# Side-chain changes in a minibinder against a Thermofilaceae thioredoxin domain-containing protein

The starting design is a 71-residue minibinder with three helices, modelled against a thioredoxin domain-containing protein from Thermofilaceae.

Target sequence, possibly a single domain: MTEVYAQPGPGTPNGLYVYSREKRGWVLLDRFWLGDNGVHVIYFDNTFCPACRRFDKAWFTFVEKSADRADNTYFMIALCDWFARQCSSEHSKRLFEIFDVHVSPTILFLLRENGKIKRSLKNEGSMTLDRLTLTYALFTATL

Starting binder: MKVKLDLDILDREDKEKLAEAAAEIATDRPEEGGTGAYFLAVIKANFGLNDDEAREIARQAYEEVKRDLEQ

Predicted structure:
């Protein structure tokens, strides 16, 4: 049975989550995973981080309004208790390590093509809903 | 250098905010901490551009959004 959560965070398992438009919720992944092609917006979240708790409203509002319009974006949460050093999920820990995440919240914008990173933009610290939305729009733009 | 936005990912309210942010960059003194200053910083970081190049991208983004909103 697929584990689907309304809002991953305190009280849910550490792990990698991907938003499902069909399920209107966040699917806890049972493996390390990133999409081979497409835009990813990844929220690196620590259970014990007060700034993350304040950021949650903007994040979930952003995803809920954007997901129905964004056919090729993966919205993800990497949840640990406290960065890679205190994480009960090897999958989320690995993602924190790969992207060298030492500030929370951190929002990573990532474009992958054929399993390779083509472009990335890392925002260390909280973002307002408007800045998150504007940054997403600019990240999806092309020159 | 020419930017192309994916405007289908934004609702009308967010398109208007994008246009406002882009227009704010045209001022000689964008407000510190304002949306325009943030928009410029993101353009520079996302595309690896200097100030003049990023301002041109902002101008193009503004025009593209205004055209879209007027349809």
């Amino acid at each position: 049975m697929t584990e689907v959560y309304a809002q991953p965070g305190p009280g849910t398992p550490n792990g990698l989550y991907v938003y499902s438009r069909e399920k209107r919720g966040w699917v806890l992944l049972d493996r390390f995973w990133l999409g081979d092609n497409g835009v990813h917006v990844i929220y690196f979240d620590n259970t014990f981080c007060p700034a993350c708790r304040r950021f949650d409203k903007a994040w979930f509002t952003f995803v809920e309004k954007s997901a129905d319009r964004a056919d090729n974006t993966y919205f993800m949460i990497a949840l640990c208790d406290w960065f890679a050093r205190q994480c009960s999920s090897e999958h989320s820990k690995r993602l924190f390590e790969i992207f060298d995440v030492h500030v929370s919240p951190t929002i990573l914008f990532l474009l992958r093509e054929n399993g390779k990173i083509k472009r990335s933009l890392k925002n260390e610290g909280s973002m307002t809903l408007d800045r998150l939305t504007l940054t997403y729009a600019l990240f999806t733009a092309t020159l | 250098m020419k930017v192309k936005l994916d405007l289908d990912i934004l609702d009308r309210e967010d398109k208007e905010k994008l246009a406002e942010a882009a227009a704010e960059i045209a001022t000689d003194r964008p407000e510190e901490g304002g949306t325009g200053a943030y928009f410029l910083a993101v353009i520079k970081a996302n595309f690896g551009l200097n100030d003049d190049e990023a301002r041109e991208i902002a101008r193009q983004a503004y025009e593209e959004v205004k055209r879209d909103l007027e349809q």

The binder sits mainly along the target helix spanning D130 to T140. Its N-terminal loop meets target Y136, A137, T140, T142 and L143. In binder helix 1, D14 and K17 form salt bridges with target K65 and D130, respectively, while helix 2 lies across target R131, L134, T135 and L138. Helix 3 reaches target L143 through I57.

All structures and binding outcomes here are computer predictions, not measurements. Each design modifies the current lead, the best so far, and is compared with it. Changes always refer to binder residues.

## 1. I9T, G34F, F47I, I57L

With I9T, G34F, F47I and I57L, predicted binding is sharply reduced. In the starting design, I9 rests on target Y136 and T140, F47 and I57 meet target L143, and G34 grazes target R131. Lost nonpolar packing or crowding at position 34 could be responsible, but the variant has no reliable pose to show which.

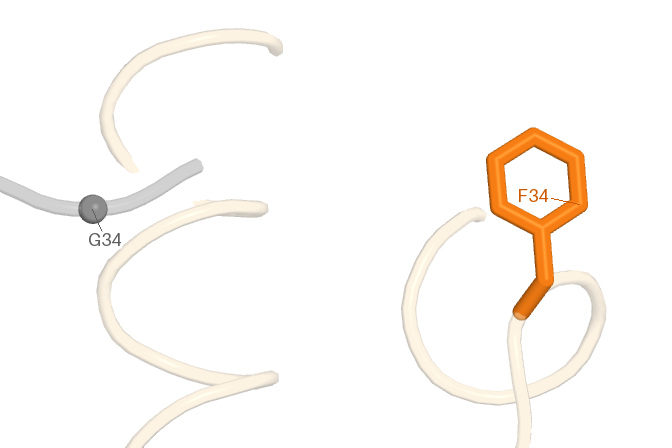
G34F overlaid on the earlier pose, with no target residue near enough to draw; close-ups show old side chains in gray, new ones in orange and target residues in blue. The close-ups each come from a single predicted structure, whose polar contacts are dashed; the description keeps to bonds found in a majority of the models.

## 2. Y38F, A45R

Together, Y38F and A45R improve predicted binding. Both lie in helix 2. F38 stays against target R131 but gives up the tyrosine's hydrogen bond to target T135. Where alanine hardly reached target L121, R45 lies against it and hydrogen-bonds to the backbone of target K122. The longer reach may help, though neither change is isolated. This design becomes the current lead.

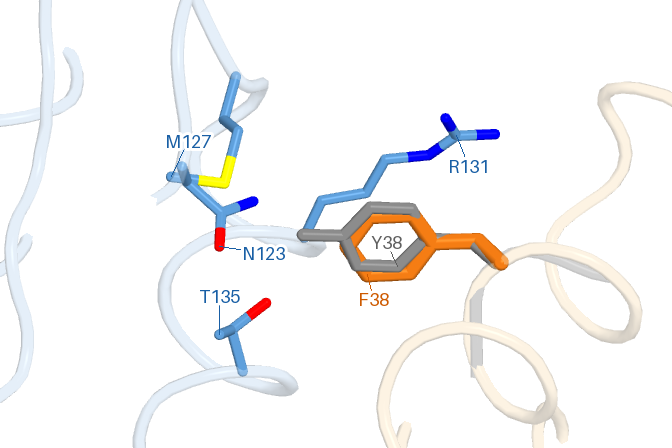
Y38F beside target N123, M127, R131 and T135.

## 3. L10D, K17H

L10D with K17H is expected to hurt binding severely. Aspartate puts a charge where loop residue L10 touched target A137, and the shorter, mostly neutral histidine is a poor substitute in K17's salt bridge with target D130. Either could matter, but the new pose is too uncertain to interpret.

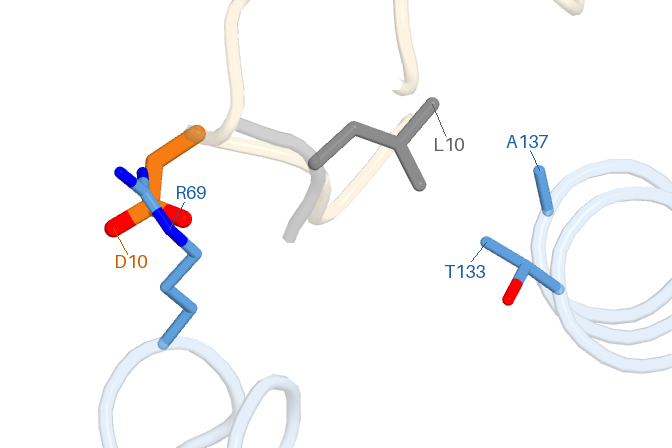
L10D overlaid on the earlier pose, near target R69, T133 and A137.

## 4. V3I, R45Q

V3I and R45Q leave predicted binding essentially unchanged. The larger I3 adds target A141 to its contact with L143. Q45 keeps target L121 but loses the bond to the K122 backbone, while binder G34 gains a backbone hydrogen bond to target R131. These shifts may be minor or may cancel. Neither change is kept.

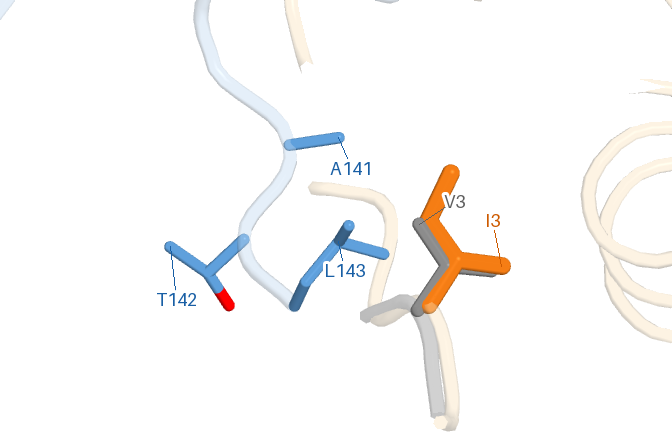
V3I beside target A141, T142 and L143.

## 5. A21Y, T35D, F47Y, A61M

Predicted binding is improved by the combination of A21Y, T35D, F47Y and A61M. Y21 in helix 1 and M61 in helix 3 reach target L134 and L138, respectively, where the alanines made little or no contact. In helix 2, D35 turns a glancing contact into a salt bridge with target R131, and Y47 adds a hydrogen bond to the target A141 backbone while retaining its packing.

Binder L18 leaves target L134 and G33 loses its bond to target R131, but F38 now reaches target M127. Fuller nonpolar coverage and charge pairing plausibly share the credit. All four changes enter the current lead.

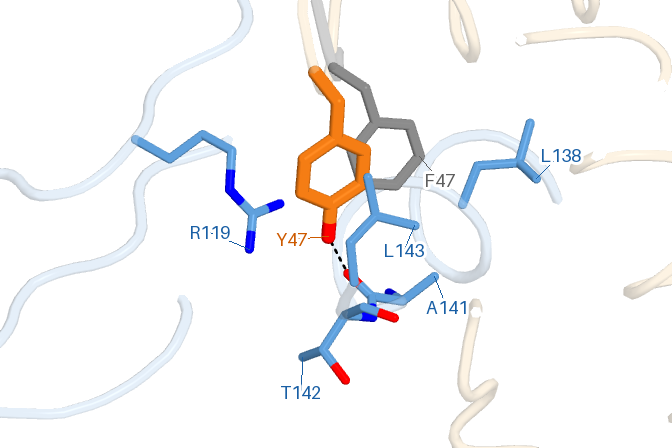
F47Y among target R119, L138, A141, T142 and L143.

## 6. K4R, N46T

After K4R and N46T, predicted binding is about the same. Position 4 bonds to target T142 through its backbone, which arginine preserves. T46 loses hydrogen bonds to target R119 and the L138 backbone but rests against R119 and F139, and binder Y47 gains a bond to the target F139 backbone, perhaps compensating. The current lead stays.

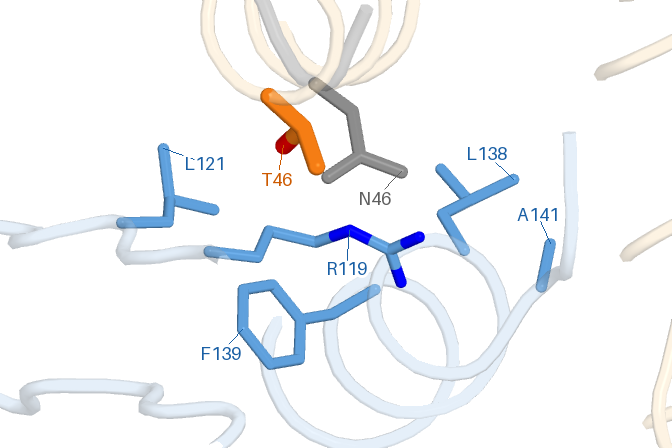
N46T near target R119, L121, L138, F139 and A141.

## 7. D8N, I57V

D8N and I57V are expected neither to help nor to hurt. Loop position 8 only brushes target R69, charged or not. The shorter V57 in helix 3 nearly loses target L143, suggesting that this contact contributes little. Neither change is retained.

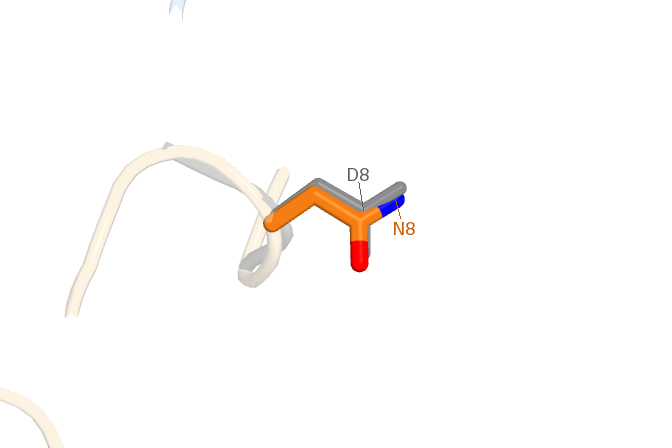
D8N, with no target residue near enough to draw.

## 8. K4E, D8E, Y21F, F39L

With K4E, D8E, Y21F and F39L, predicted binding holds steady. E4 keeps the backbone bond despite its reversed charge, and E8 remains peripheral. F21 still covers target L134, so the hydroxyl appears dispensable. L39 in helix 2 loses target R131 but retains L134 and L138, consistent with nonpolar packing being its main role. The current lead stands.

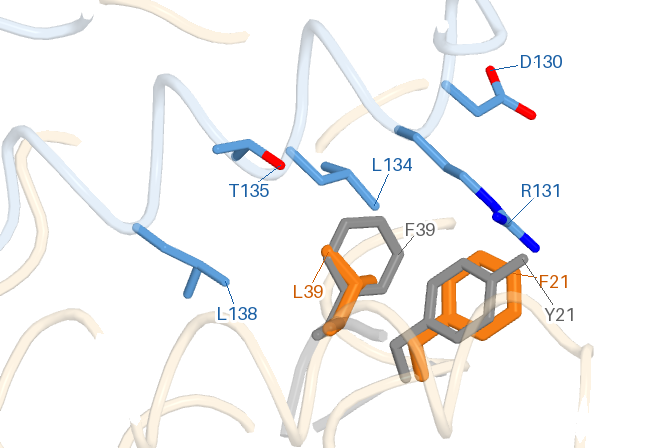
F39L and Y21F beside target D130, R131, L134, T135 and L138.

## 9. K4R, D14E

Predicted binding is unchanged by K4R and D14E. R4 again keeps the backbone bond. The longer E14 pairs with target R69 as well as K65 and no longer sits close to the like-charged target D130. This looks favorable, and the contacts do not explain the absence of a gain. Neither change is adopted.

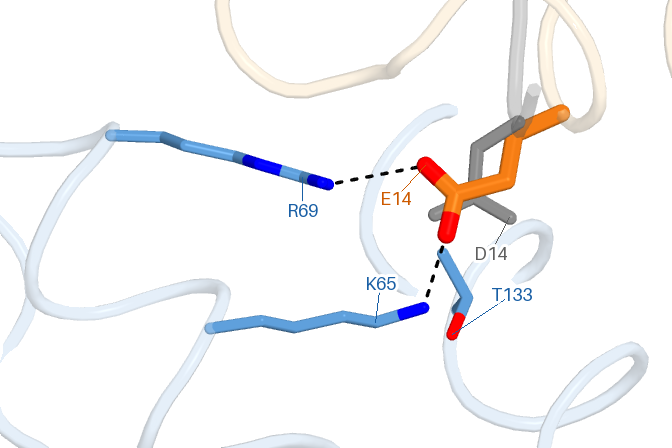
D14E with target K65, R69 and T133.

## 10. I9Q, K17H, F39Y, M61L

Combining I9Q, K17H, F39Y and M61L greatly reduces predicted binding. Q9 replaces packing on target T140 with a hydrogen bond, H17 trades the salt bridge with target D130 for a hydrogen bond, and Y39 also bonds to D130. L61 hardly reaches target L138, and binder R45 loses its bond to target K122. The new polar contacts apparently cannot replace the lost packing and charge pairing.

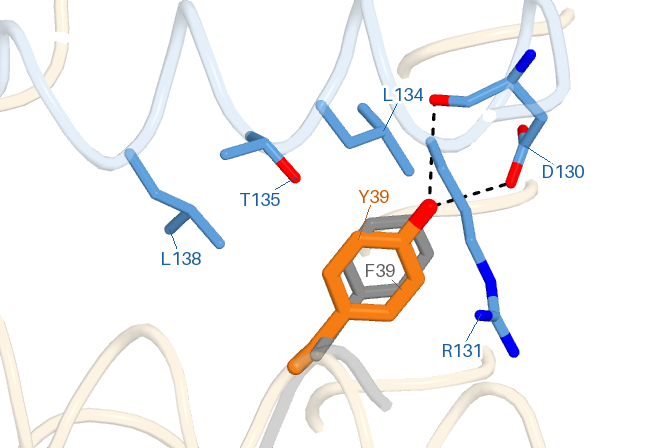
F39Y among target D130, R131, L134, T135 and L138.

## 11. D8S, D14E

D8S and D14E make no appreciable difference to predicted binding. S8 stays at the margin, E14 again bridges target K65 and R69, and binder D11 also pairs with R69. Such salt bridges may add little if water competes for them. The current lead is retained.

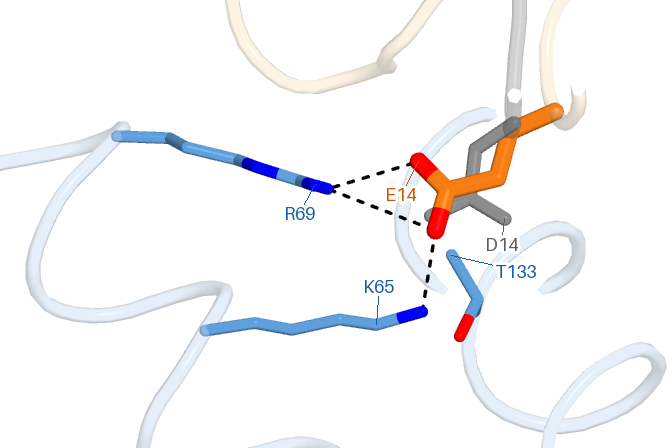
D14E near target K65, R69 and T133.

## 12. Y21W, F39L, V42P, M61V

For Y21W, F39L, V42P and M61V, predicted binding falls steeply. W21 spreads onto target D130 and R131, while V61 scarcely meets target L138. P42 leaves target T135 and L138 for L121, and neighboring binder R45 and N46 lose their bonds to target K122 and R119. Proline may distort helix 2, although the bulkier W21 and shorter V61 are also suspects. F39L, which keeps target L134 and L138, was tolerated in design 8.

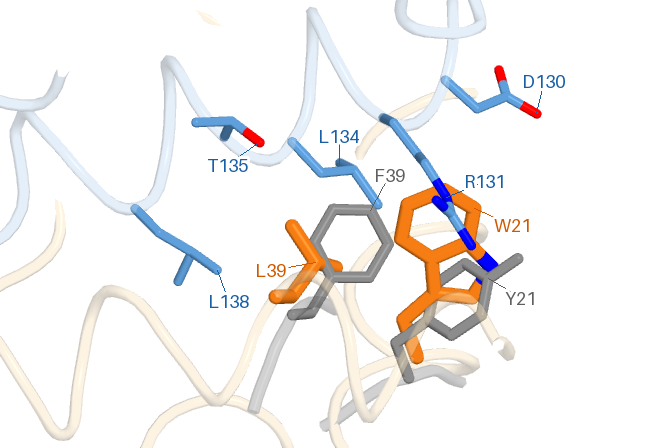
F39L and Y21W near target D130, R131, L134, T135 and L138.

## 13. D6G, K17L, F38I, M61R

D6G, K17L, F38I and M61R are together expected to hurt binding badly. No dependable pose emerges, so the reasons are inferred from the current lead. L17 cannot form a salt bridge with target D130, I38 lacks the ring that met target M127 and R131, and R61 brings charge toward target L138. G6 may loosen the loop where aspartate skimmed target T140.

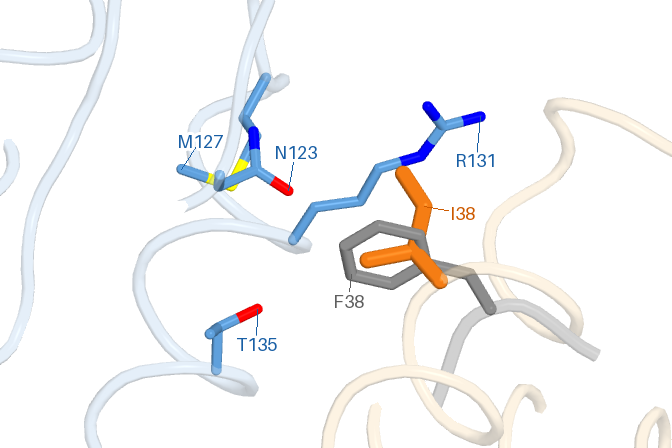
F38I with target N123, M127, R131 and T135.

## 14. F38M, M61N

F38M and M61N produce a large drop in predicted binding. M38 keeps target R131 but loses M127, and the short, polar N61 has no stable target contact. Binder D35 and F39 also disengage from target R131. The ring and the methionine may help seat the binder, but their effects cannot be separated.

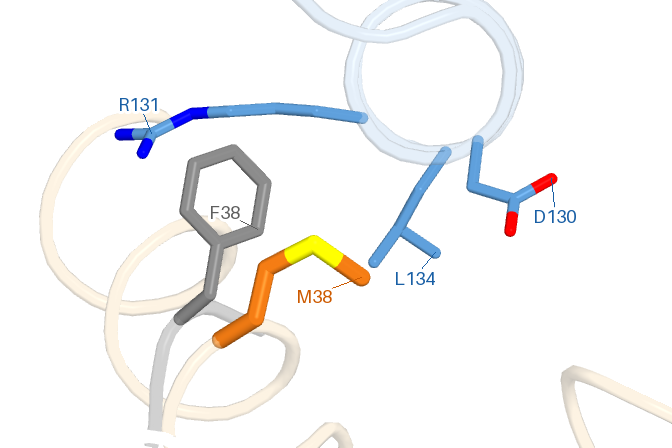
F38M near target D130, R131 and L134, with the old binder overlaid on the new pose.

## 15. R45Q, N50S

R45Q with N50S leaves predicted binding much as it was. Q45 loses the bond to target K122 and most contact with L121, while loop position 50 stays off the interface. As in design 4, arginine appears unnecessary here. Neither change is carried forward.

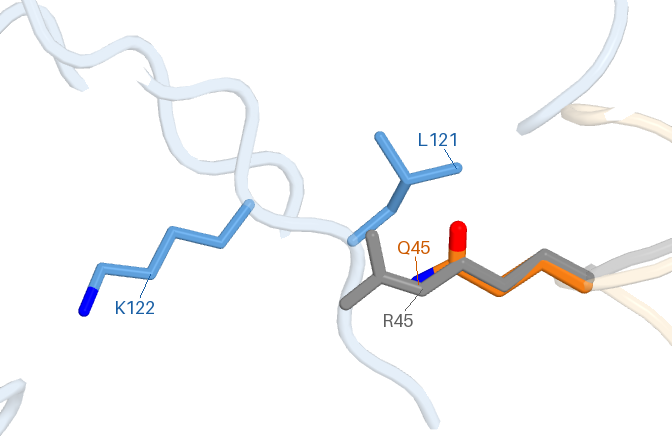
R45Q beside target L121 and K122.

## 16. D8E, F38Y

Predicted binding shows no clear change with D8E and F38Y. E8 again just skirts target R69. Y38 stays on target R131 and exchanges contact with M127 for a hydrogen bond to N123, while binder R45 and N46 lose their bonds to target K122 and R119. Either aromatic ring seems acceptable in this setting, and the current lead remains.

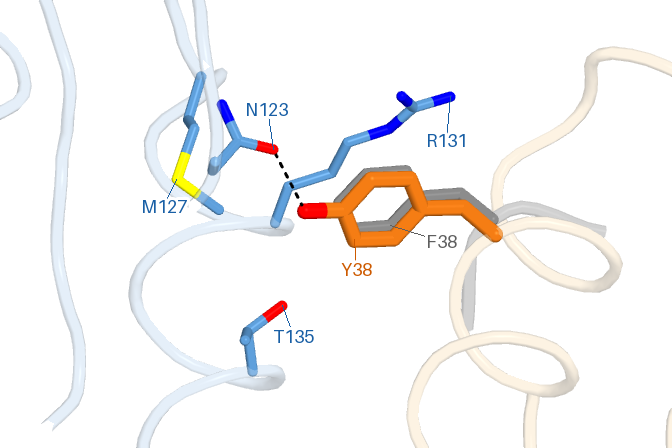
F38Y among target N123, M127, R131 and T135.

## 17. V3N, D8Y

V3N and D8Y reduce predicted binding. N3 places a polar amide against target L143, which binder M1 no longer touches, and Y8 settles against target R69. Binder N46 also loses its bond to target R119. Poorer nonpolar coverage of L143 is a plausible cause, but the bulky Y8 cannot be excluded.

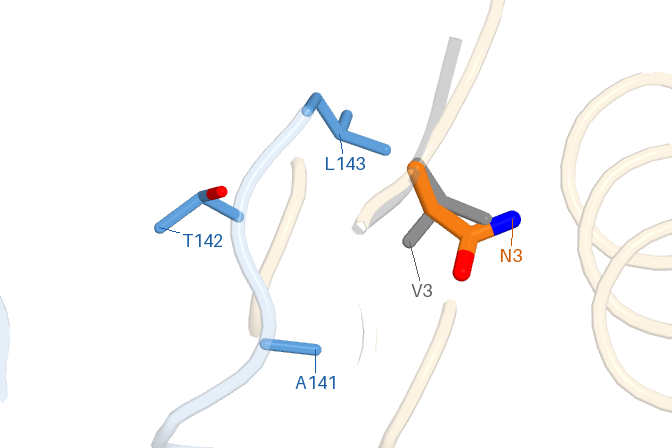
V3N near target A141, T142 and L143.

## 18. L10R, R45Y

With L10R and R45Y, predicted binding is much reduced. R10 leaves target A137 and lies against the like-charged R69. Binder M1, K4 and I9 lose contact with target L143, T142 and Y136, respectively, suggesting a displaced N-terminal loop. Y45 keeps target L121 and bonds to the backbone of S120 instead of K122. As in design 3, a charge in place of L10 is a likely, though unisolated, cause.

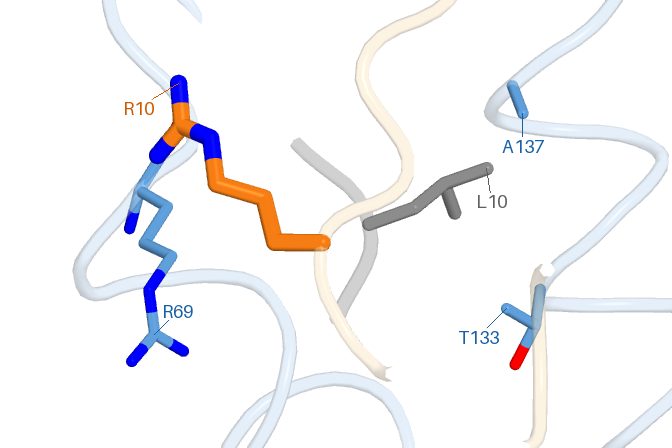
L10R with target R69, T133 and A137.

## 19. D8N, D14E

D8N and D14E leave predicted binding level with the current lead. N8 remains marginal, and E14 and binder D11 again form salt bridges with target R69, without evident benefit. Neither change is kept.

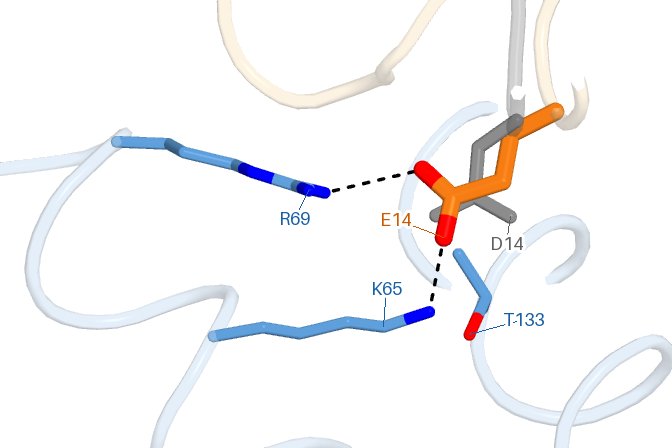
D14E beside target K65, R69 and T133.

## What the predictions favor

Design 5 is the best overall, with a confidently modelled interface and better predicted binding than the start. It carries A21Y, T35D, Y38F, A45R, F47Y and A61M.

Final binder: MKVKLDLDILDREDKEKLAEYAAEIATDRPEEGGDGAFFLAVIKRNYGLNDDEAREIARQMYEEVKRDLEQ

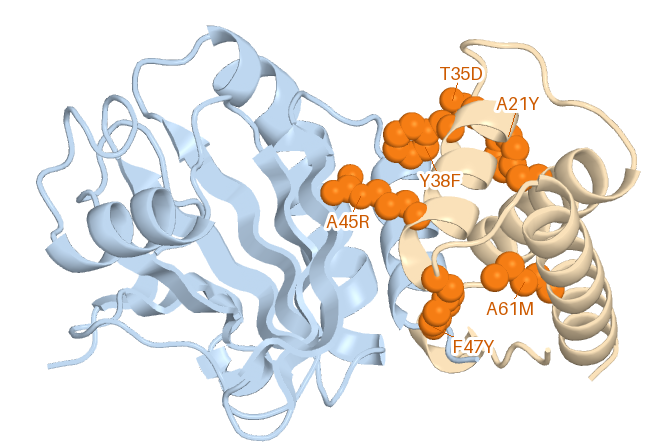
The final complex, with the target pale blue, the binder pale orange and side chains that differ from the start as orange spheres.

Because changes came in groups, preferences at single positions are inferences. The predictions favor nonpolar coverage of target L134 and L138, using binder Y or F at 21, F or L at 39, V42, I43 and M61. They also favor an aromatic ring at 38 against target R131 and Y47 beside target A141. In the N-terminal loop, V or I at 3 suits target L143, and I9 and L10 suit the surface around target A137.

Flanking this patch, binder K17 and D35 complement target D130 and R131. Every design replacing I9, L10, K17 or M61 fares far worse, whereas extra salt bridges to target R69 bring no predicted gain. Binder position 4 accepts either charge, 8 accepts N, E or S, and 14, 45, 46 and 57 tolerate modest substitutions.

The features to avoid are polar or charged side chains at binder positions 3, 9, 10 and 61, shortening of M61, loss of the charge at 17 or the ring at 38, and proline within helix 2.